The starting design was a nanobody (VHH) modelled against a DM2 domain-containing protein from flowering plants (Mesangiospermae), on which it lay across an acidic patch of loops and neighbouring strands and helices. All structures and binding outcomes described here were computed, and none was checked by experiment.

Target sequence: MLSSGSIKPAQKERKPKKEREASDESPRKGKRQKGSTGFLAPLQLSDALMKFIGTGETELPRSDVVKRIWDYIKENNLQDPADKRNIICDEKLKELFEVDYFTGFTVSKLLTAHFIKMK

Starting design: QVQLVESGGGLVQAGGSLRLSCAASGFTSSRNIRYWYRQAPGKEREWVAAILTNSSYIRYADSVKGRFTISRDNAKNTVYLQMNSLKPEDTAVYYCNVKLLTGAEAGYQYWGQGTQVTVSA

The predicted pose of the binder on its target:
Amino acid sequence: MLSSGSIKPAQKERKPKKEREASDESPRKGKRQKGSTGFLAPLQLSDALMKFIGTGETELPRSDVVKRIWDYIKENNLQDPADKRNIICDEKLKELFEVDYFTGFTVSKLLTAHFIKMK
Amino acid sequence: QVQLVESGGGLVQAGGSLRLSCAASGFTSSRNIRYWYRQAPGKEREWVAAILTNSSYIRYADSVKGRFTISRDNAKNTVYLQMNSLKPEDTAVYYCNVKLLTGAEAGYQYWGQGTQVTVSA
Repeated sequence: MLSSGSIKPAQKERKPKKEREASDESPRKGKRQKGSTGFLAPLQLSDALMKFIGTGETELPRSDVVKRIWDYIKENNLQDPADKRNIICDEKLKELFEVDYFTGFTVSKLLTAHFIKMK
Repeated sequence: QVQLVESGGGLVQAGGSLRLSCAASGFTSSRNIRYWYRQAPGKEREWVAAILTNSSYIRYADSVKGRFTISRDNAKNTVYLQMNSLKPEDTAVYYCNVKLLTGAEAGYQYWGQGTQVTVSA
């Protein structure tokens, strides 16, 4: 038996970071892309989002931020193994989104409050 | 140092019940998610249930829904797995796991040593 409680410290696990391609603006997506508007236009970030990203940008396109959130989720293994659509917030995501968990398809909705209109 | 100690395994007849416990110590994180996994002989380890501390987030694998219930006692830093209507297919070593979500060890996971559950026909 191994019931004598000789419990060794648990081993630490981190998923290796997967190499990723940088996302560029498409050469052409028809006539719907406008300069400083739309999903690709840079928008001012809330203080909480700037703190979360931590790289100094004060403006980023929504598309870049969405990608950075998902990169963070995957690098930190925040998807629930039971249902990978569910994201369990760690400390940083909870500070940003103020929920204990969320479904992954709601990321853009959660981010809406963190993009500030340009003045 | 983080320690997880499973207990409550044993031999039980099909249709019977067991209650597993996982006592945890050695961390100060106020938010963590606790998992139960199991591994039958010759099979890969599979997830069974999850519970997030101080939250209504509870999840079960399809194979155990309606039969197993995960719960927690925060004062004892212990999670439980109540296993009812046991089947021979539930025979496995059951492991608990914690993933820390706050504090200096946020992001790390830890495993217990496991407890054997054997369900005879």

Residues are numbered sequentially along each chain, not by an antibody scheme, and belong to the binder unless assigned to the target. In CDR1, Arg31 formed a salt bridge with target Asp100 and hydrogen-bonded to the backbone of target Cys89 and Asp100, while resting against the similarly charged target Lys94. Ile33 and Leu52 packed against target Ile88, Tyr35 against target Pro81, and the framework residue Trp47 against target Ala82. Tyr57 of CDR2 hydrogen-bonded to target Asp80 and also lay over target Asn86, Ile88 and Tyr101. In CDR3, Lys99 bonded to the backbone of target Asn76 and Asn77, while Leu101 leaned on target Asp90 and shared a main-chain hydrogen bond with target Glu91. Each mutant was made from, and compared with, the best design so far, termed the working design.

## Mutant 1: CDR1 and CDR2

Against the starting design, Arg31Leu + Ser55Ala was predicted to be about equivalent. Leucine gave up the arginine's salt bridge and hydrogen bonds, Ala55 lost a marginal contact, and Leu52 left target Ile88. However, Asn54 and Ser56 gained hydrogen bonds to target Asp100, which, with less repulsion from target Lys94, may have compensated. Neither edit was kept.

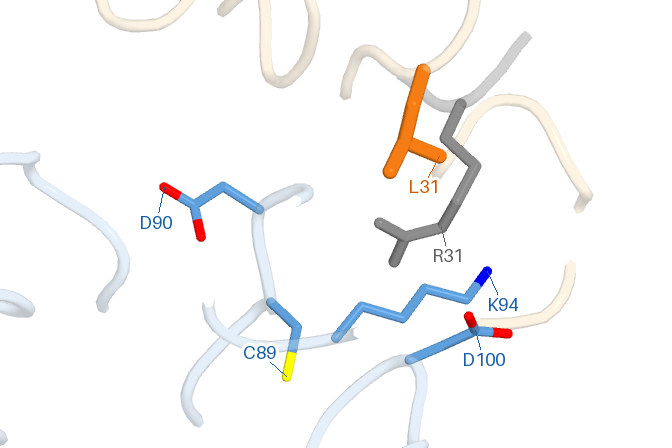
Arg31Leu, with the old side chain in gray, the new one in orange, and target Cys89, Asp90, Lys94 and Asp100 in blue. Throughout, dashed lines are the polar contacts of just the one model drawn; the description keeps to bonds found in a majority of the models.

## Mutant 2: three tyrosines

Predicted engagement of the target by the Tyr35Arg + Tyr57Asn + Tyr110Ser mutant waned, and it could not be placed reliably. Tyr110 had made no stable contact and Tyr35 had rested on target Pro81, whereas Tyr57 had covered a broad surface. The small asparagine probably could not replace that ring, although the effects of the edits were not separable.

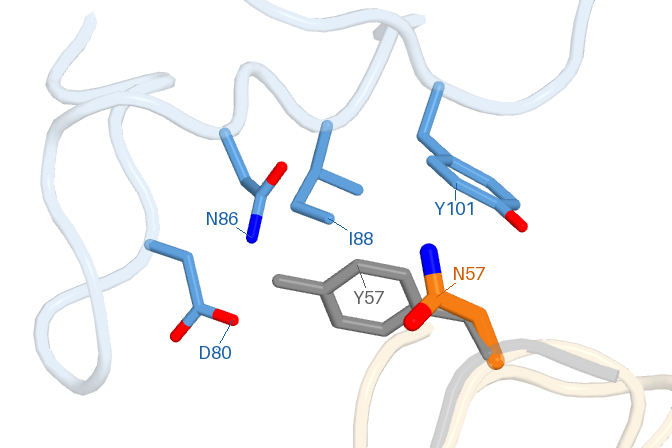
Tyr57Asn, superposed on the earlier pose, with target Asp80, Asn86, Ile88 and Tyr101.

## Mutant 3: small CDR3 residues

With Thr102Ser + Ala106Thr, affinity was expected to increase greatly. Ser102 settled against target Glu91, which the threonine had only grazed, and Thr106 reached target Asp90 from a position that had lacked a stable contact. Arg31 also stopped pressing on target Lys94. A closer fit of CDR3 to these acidic residues may explain the gain, and the mutant became the working design.

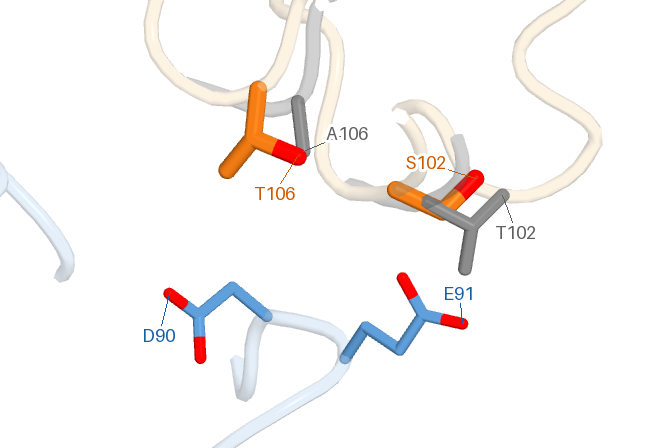
Thr102Ser + Ala106Thr beside target Asp90 and Glu91.

## Mutant 4: CDR2 and CDR3

Relative to the new working design, Tyr57Thr + Ser102Arg + Gly103Ser was predicted to be far worse, with no credible binding mode. Tyr57 had by now been hydrogen-bonding to both target Asp80 and Asn86, a span probably beyond threonine. The other edits enlarged residues that had met target Glu91, Ser102 by packing and Gly103 through a backbone hydrogen bond.

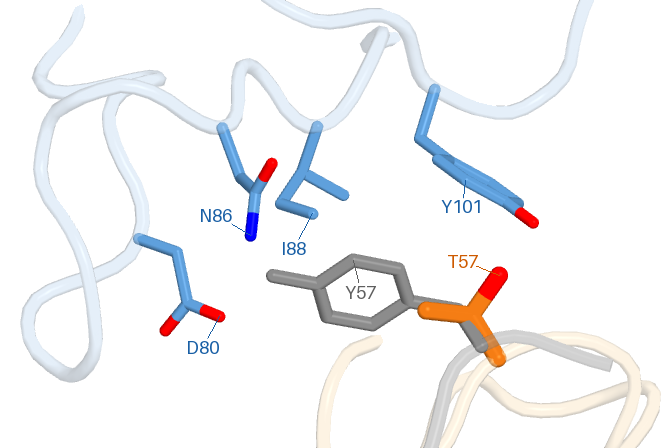
Tyr57Thr, overlaid on the earlier pose, near target Asp80, Asn86, Ile88 and Tyr101.

## Mutant 5: positions 102 and 106

Modelled engagement by the Ser102Gly + Thr106Ala mutant persisted essentially unchanged. Packing from these positions onto target Glu91 and Asp90 faded, but the binder shifted, giving Val2 a main-chain hydrogen bond with target Ala10 and bringing Tyr108 against target Lys12 and Arg14. These gains may have offset the losses. The working design kept Ser102 and Thr106.

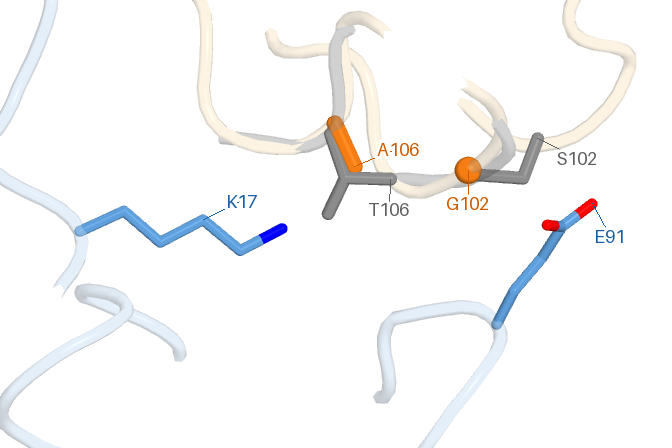
Ser102Gly + Thr106Ala with target Lys17 and Glu91, the old binder superposed on the new pose.

## Mutant 6: CDR2 and CDR3

With Ser55His + Leu101Tyr + Thr106Ser, affinity was expected to fall steeply, and no dependable complex emerged. Ser55 had lain against target Asp100, and Leu101 and Thr106 against target Asp90. The new rings may have crowded these sites, perhaps disturbing the main-chain bond from Leu101 to target Glu91.

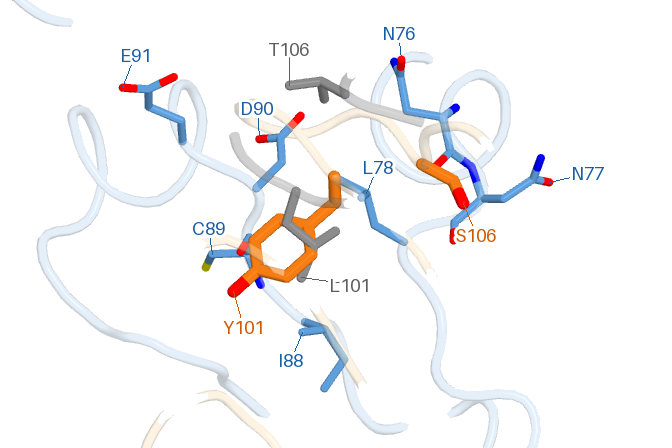
Leu101Tyr + Thr106Ser, placed on the earlier pose, with target residues including Asn76, Asp90 and Glu91.

## Mutant 7: positions 99 and 102

Compared with the working design, Lys99Thr + Ser102Asn was computed to be much worse, and its position on the target was uncertain. Threonine may have been too short to reach the backbone of target Asn77 as lysine had, or asparagine may have fitted poorly where serine had met target Glu91.

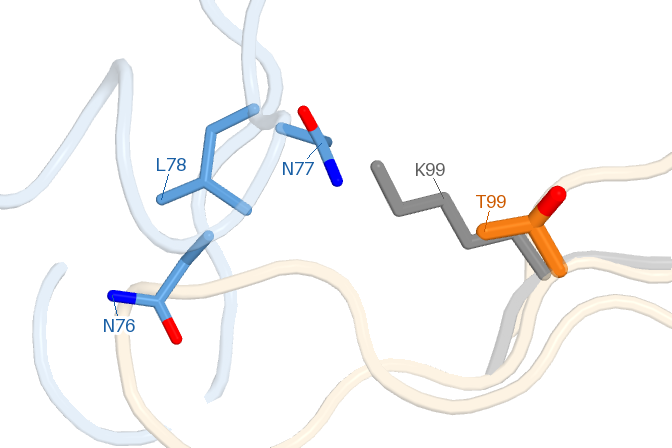
Lys99Thr, superposed on the earlier pose, beside target Asn76, Asn77 and Leu78.

## Mutant 8: CDR1 and CDR2

Predicted engagement by the Arg31Leu + Leu52His + Tyr57Asn mutant waned sharply, leaving no trustworthy pose. The edits removed the charge paired with target Asp100 and put polar groups in place of the leucine and tyrosine covering target Ile88. Since mutant 1 had tolerated Arg31Leu, the CDR2 edits were the likelier cause.

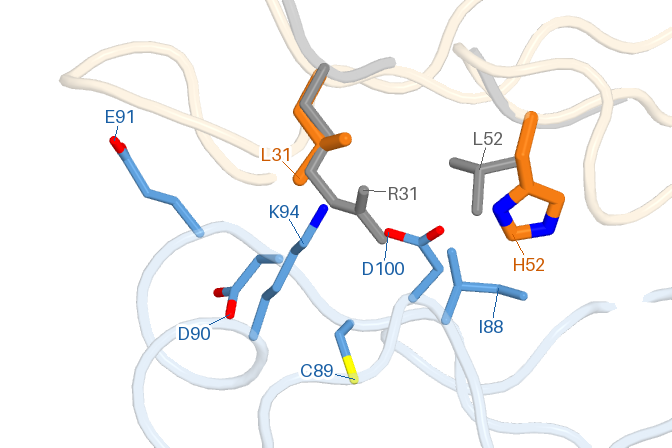
Arg31Leu + Leu52His, overlaid on the earlier pose, with target residues including Ile88, Lys94 and Asp100.

## Mutant 9: positions 52 and 54

Following Leu52Met + Asn54His, affinity was expected to decrease. Methionine kept the leucine's contacts and added target Tyr101, while His54, like the asparagine, only brushed target Asp100. The pose shifted, bringing Leu101 onto target Ile88 and Tyr108 onto target Lys12, but Arg31 lost its hydrogen bond to the backbone of target Asp100. That loss may have outweighed the extra packing.

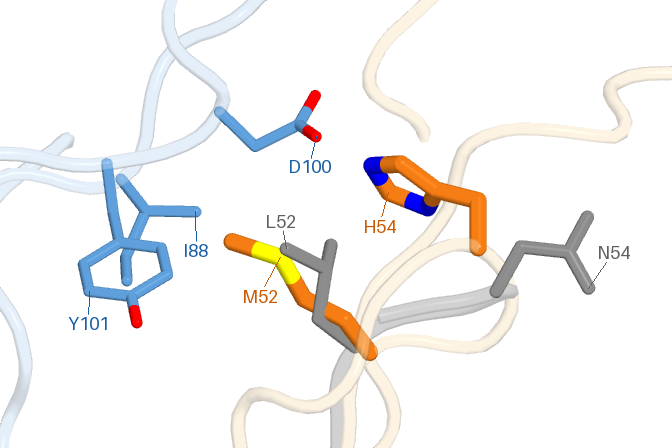
Leu52Met + Asn54His with target Ile88, Asp100 and Tyr101, the old binder overlaid on the new pose.

## Mutant 10: CDR1 and CDR2

Set against the working design, Arg31Asn + Tyr35Leu + Leu52Lys was predicted to be far worse and lacked a convincing placement. Asparagine could not supply the salt bridge to target Asp100, and the ring on target Pro81 was gone. Lysine also introduced a charge where Leu52 had touched the hydrophobic target Ile88, plausibly a further cost.

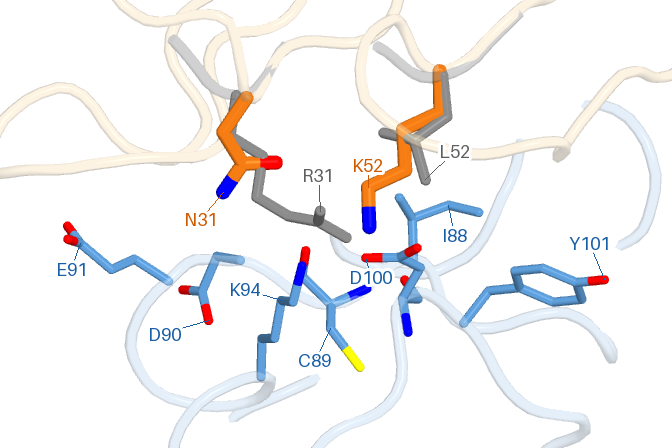
Arg31Asn + Leu52Lys, placed on the earlier pose, with target residues including Ile88, Cys89 and Asp100.

## Mutant 11: CDR2 and CDR3

Computed engagement by the Tyr57Leu + Arg59Tyr + Gly103Asn mutant weakened greatly, and the complex was poorly defined. Leucine lacked the hydroxyl for bonding to target Asp80 and Asn86, and a tyrosine at position 59, where arginine had only skimmed that surface, was apparently no substitute. Replacing Gly103 may also have strained the loop beside target Glu91.

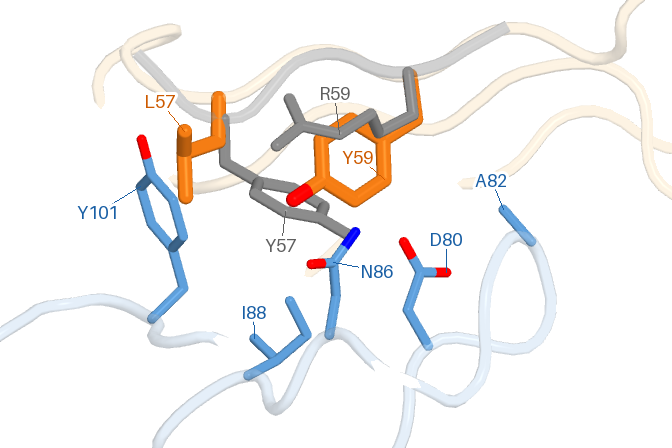
Tyr57Leu + Arg59Tyr, superposed on the earlier pose, with target Asp80, Ala82, Asn86, Ile88 and Tyr101.

## Mutant 12: positions 57, 59 and 101

With Tyr57Met + Arg59His + Leu101Arg, affinity was expected to drop heavily, and no reliable orientation was found. Methionine offered hydrophobic bulk without the tyrosine's flat ring or hydroxyl. Arginine might in principle have paired with target Asp90, against which Leu101 had packed, but any such attraction did not rescue the combination.

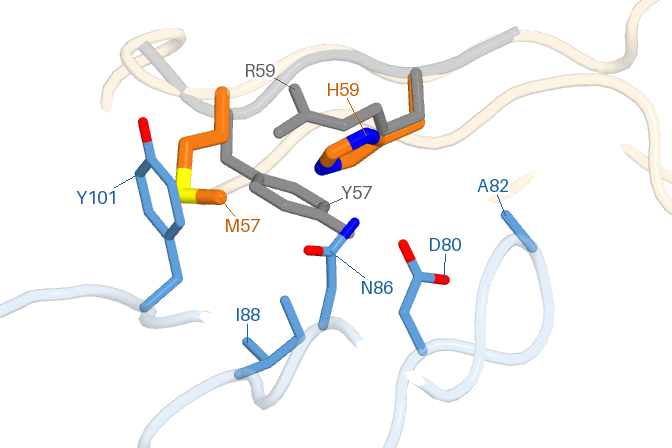
Tyr57Met + Arg59His, overlaid on the earlier pose, with target Asp80, Ala82, Asn86, Ile88 and Tyr101.

## Mutant 13: all three CDRs

Relative to the working design, Tyr35Arg + Ser55Gly + Lys99Gln was predicted to be far better. Arg35 retained the packing on target Pro81, and Gln99 bonded to the backbone of target Asn76 and Asn77, where lysine had kept only the latter. In the shifted pose, Gly55 left target Asp100 and Leu52 left target Ile88, while Asn54 and Ser56 gained hydrogen bonds to target Asp100. This richer polar network was a plausible source of the gain, though no single edit could be credited. All three were carried forward.

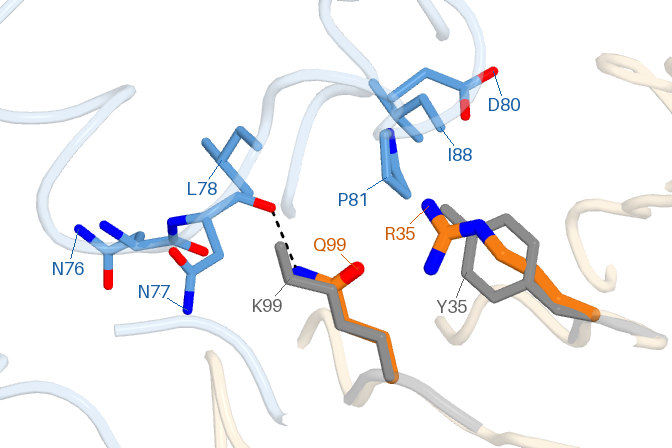
Tyr35Arg + Lys99Gln with target residues including Asn76, Asn77, Asp80 and Pro81, the old binder superposed on the new pose.

## Mutant 14: positions 31, 56 and 110

Predicted engagement by the Arg31Leu + Ser56Asn + Tyr110His mutant waned. Asn56 preserved the serine's contacts with target Asp100, and His110 lost only a glancing contact with target Ala10. Leu31 still rested on target Asp90 but forfeited the salt bridge and backbone hydrogen bonds. Unlike in mutant 1, the bonds from positions 54 and 56 were already present, so there may have been no compensation left to gain.

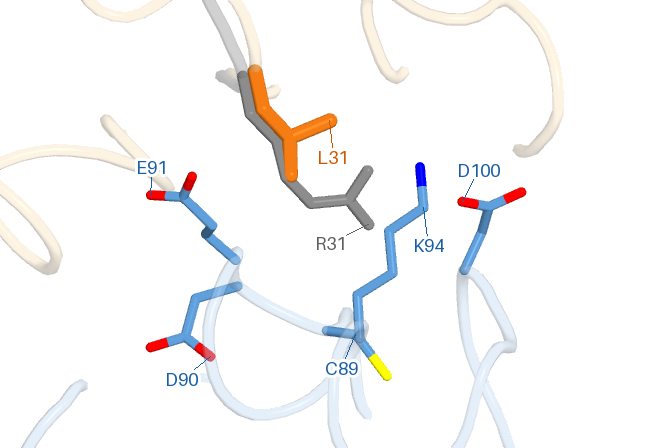
Arg31Leu with target Cys89, Asp90, Glu91, Lys94 and Asp100.

## Mutant 15: CDR1 and CDR2

Following Ile33Val + Arg35Pro + Tyr57Asp, affinity was expected to decrease greatly, and the binder could not be positioned with confidence. Aspartate would probably be repelled by target Asp80, valine offered less surface to target Ile88, and proline may have distorted the backbone facing target Pro81.

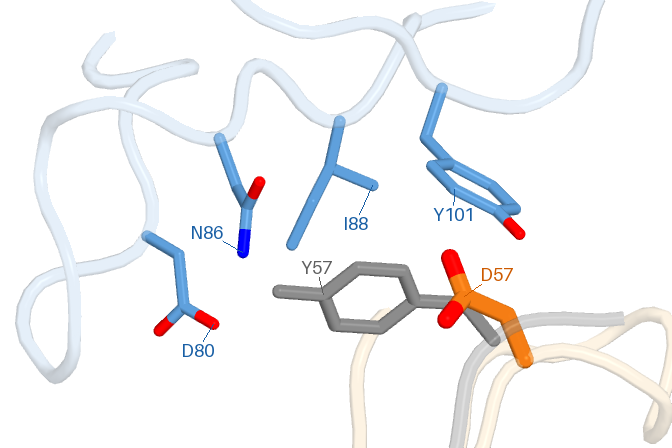
Tyr57Asp, placed on the earlier pose, beside target Asp80, Asn86, Ile88 and Tyr101.

## Mutant 16: CDR2 and CDR3

Against the working design, Tyr57Leu + Leu101Tyr + Tyr108Lys was computed to be far worse, without a well-defined pose. The first two edits, each seen in an earlier unfavourable combination, altered the residues contacting target Asp80 and Asp90. Lys108 may have added repulsion from target Lys12, which the tyrosine had lightly touched.

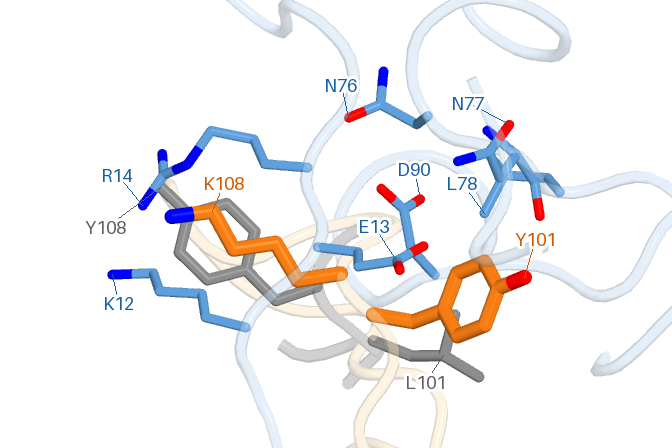
Leu101Tyr + Tyr108Lys, superposed on the earlier pose, with target residues including Lys12, Arg14, Asn76 and Asp90.

## Mutant 17: all three CDRs

Modelled engagement by the Arg31Asp + Tyr57Gln + Gly103His mutant fell sharply, and its placement was unresolved. Charge reversal at position 31 probably turned attraction to target Asp100 into repulsion. Glutamine could offer hydrogen bonds but no ring to cover target Ile88 and Tyr101, and histidine added bulk near target Glu91.

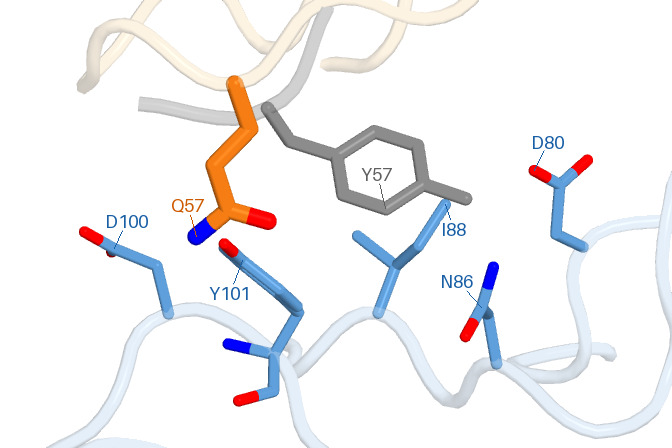
Tyr57Gln, overlaid on the earlier pose, with target Asp80, Asn86, Ile88, Asp100 and Tyr101.

## Mutant 18: CDR2 and CDR3

With Thr53Ser + Tyr108Leu + Gln109Ser, affinity was expected to increase. The pose shifted, yet none of the new residues made a stable target contact, and of the old ones only Tyr108 had brushed target Lys12. Their contacts therefore did not explain the gain. All three edits were kept.

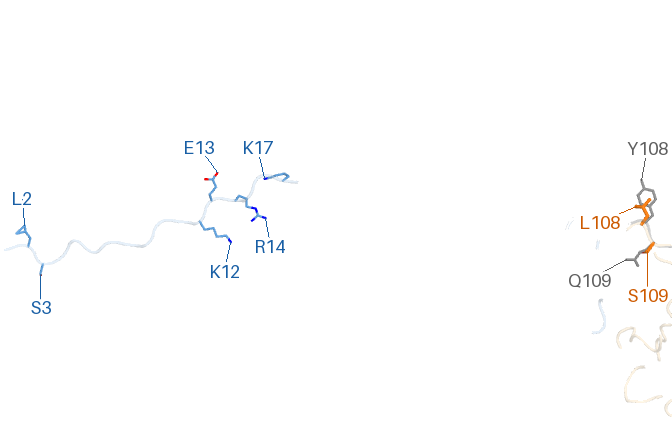
Tyr108Leu + Gln109Ser with target residues including Lys12, Glu13, Arg14 and Lys17.

## The final design and the preferences of the target

Mutant 18 was the best design overall and was predicted to bind far better than the start. It carried Tyr35Arg + Thr53Ser + Ser55Gly + Lys99Gln + Thr102Ser + Ala106Thr + Tyr108Leu + Gln109Ser, and in its confidently modelled interface Arg35 also formed a salt bridge with target Asp80.

Final design: QVQLVESGGGLVQAGGSLRLSCAASGFTSSRNIRRWYRQAPGKEREWVAAILSNGSYIRYADSVKGRFTISRDNAKNTVYLQMNSLKPEDTAVYYCNVQLLSGAETGLSYWGQGTQVTVSA

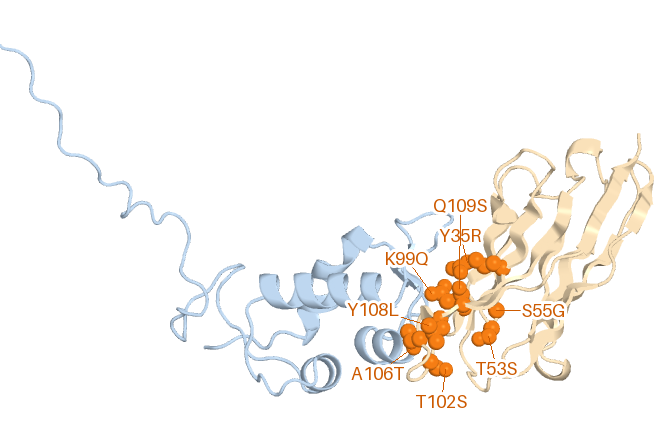
The final complex, with the target in pale blue, the binder in pale orange and side chains that differ from the start as orange spheres.

The predictions favoured a binder that covered target Ile88 with Ile33 and Tyr57 and met the surrounding acidic residues with arginines and hydrogen-bond donors. Tyrosine appeared to suit position 57 because it combined broad packing with bonds to target Asp80 and Asn86. Every mutant lacking it lost a reliable pose, although it was never replaced alone. Target Asp100 was best served by Arg31 together with the polar Asn54 and Ser56, and target Asp80 and Pro81 by Arg35.

In CDR3, the predictions favoured a donor at position 99 long enough to reach the backbone of target Asn77, leucine at 101 against target Asp90, and small residues at 102, 103 and 106. They argued against acidic side chains facing the target's aspartates, larger residues at positions 101 to 103, and replacement of Leu52 or Tyr57, with the reservation that each of these lessons came from edits made in combination.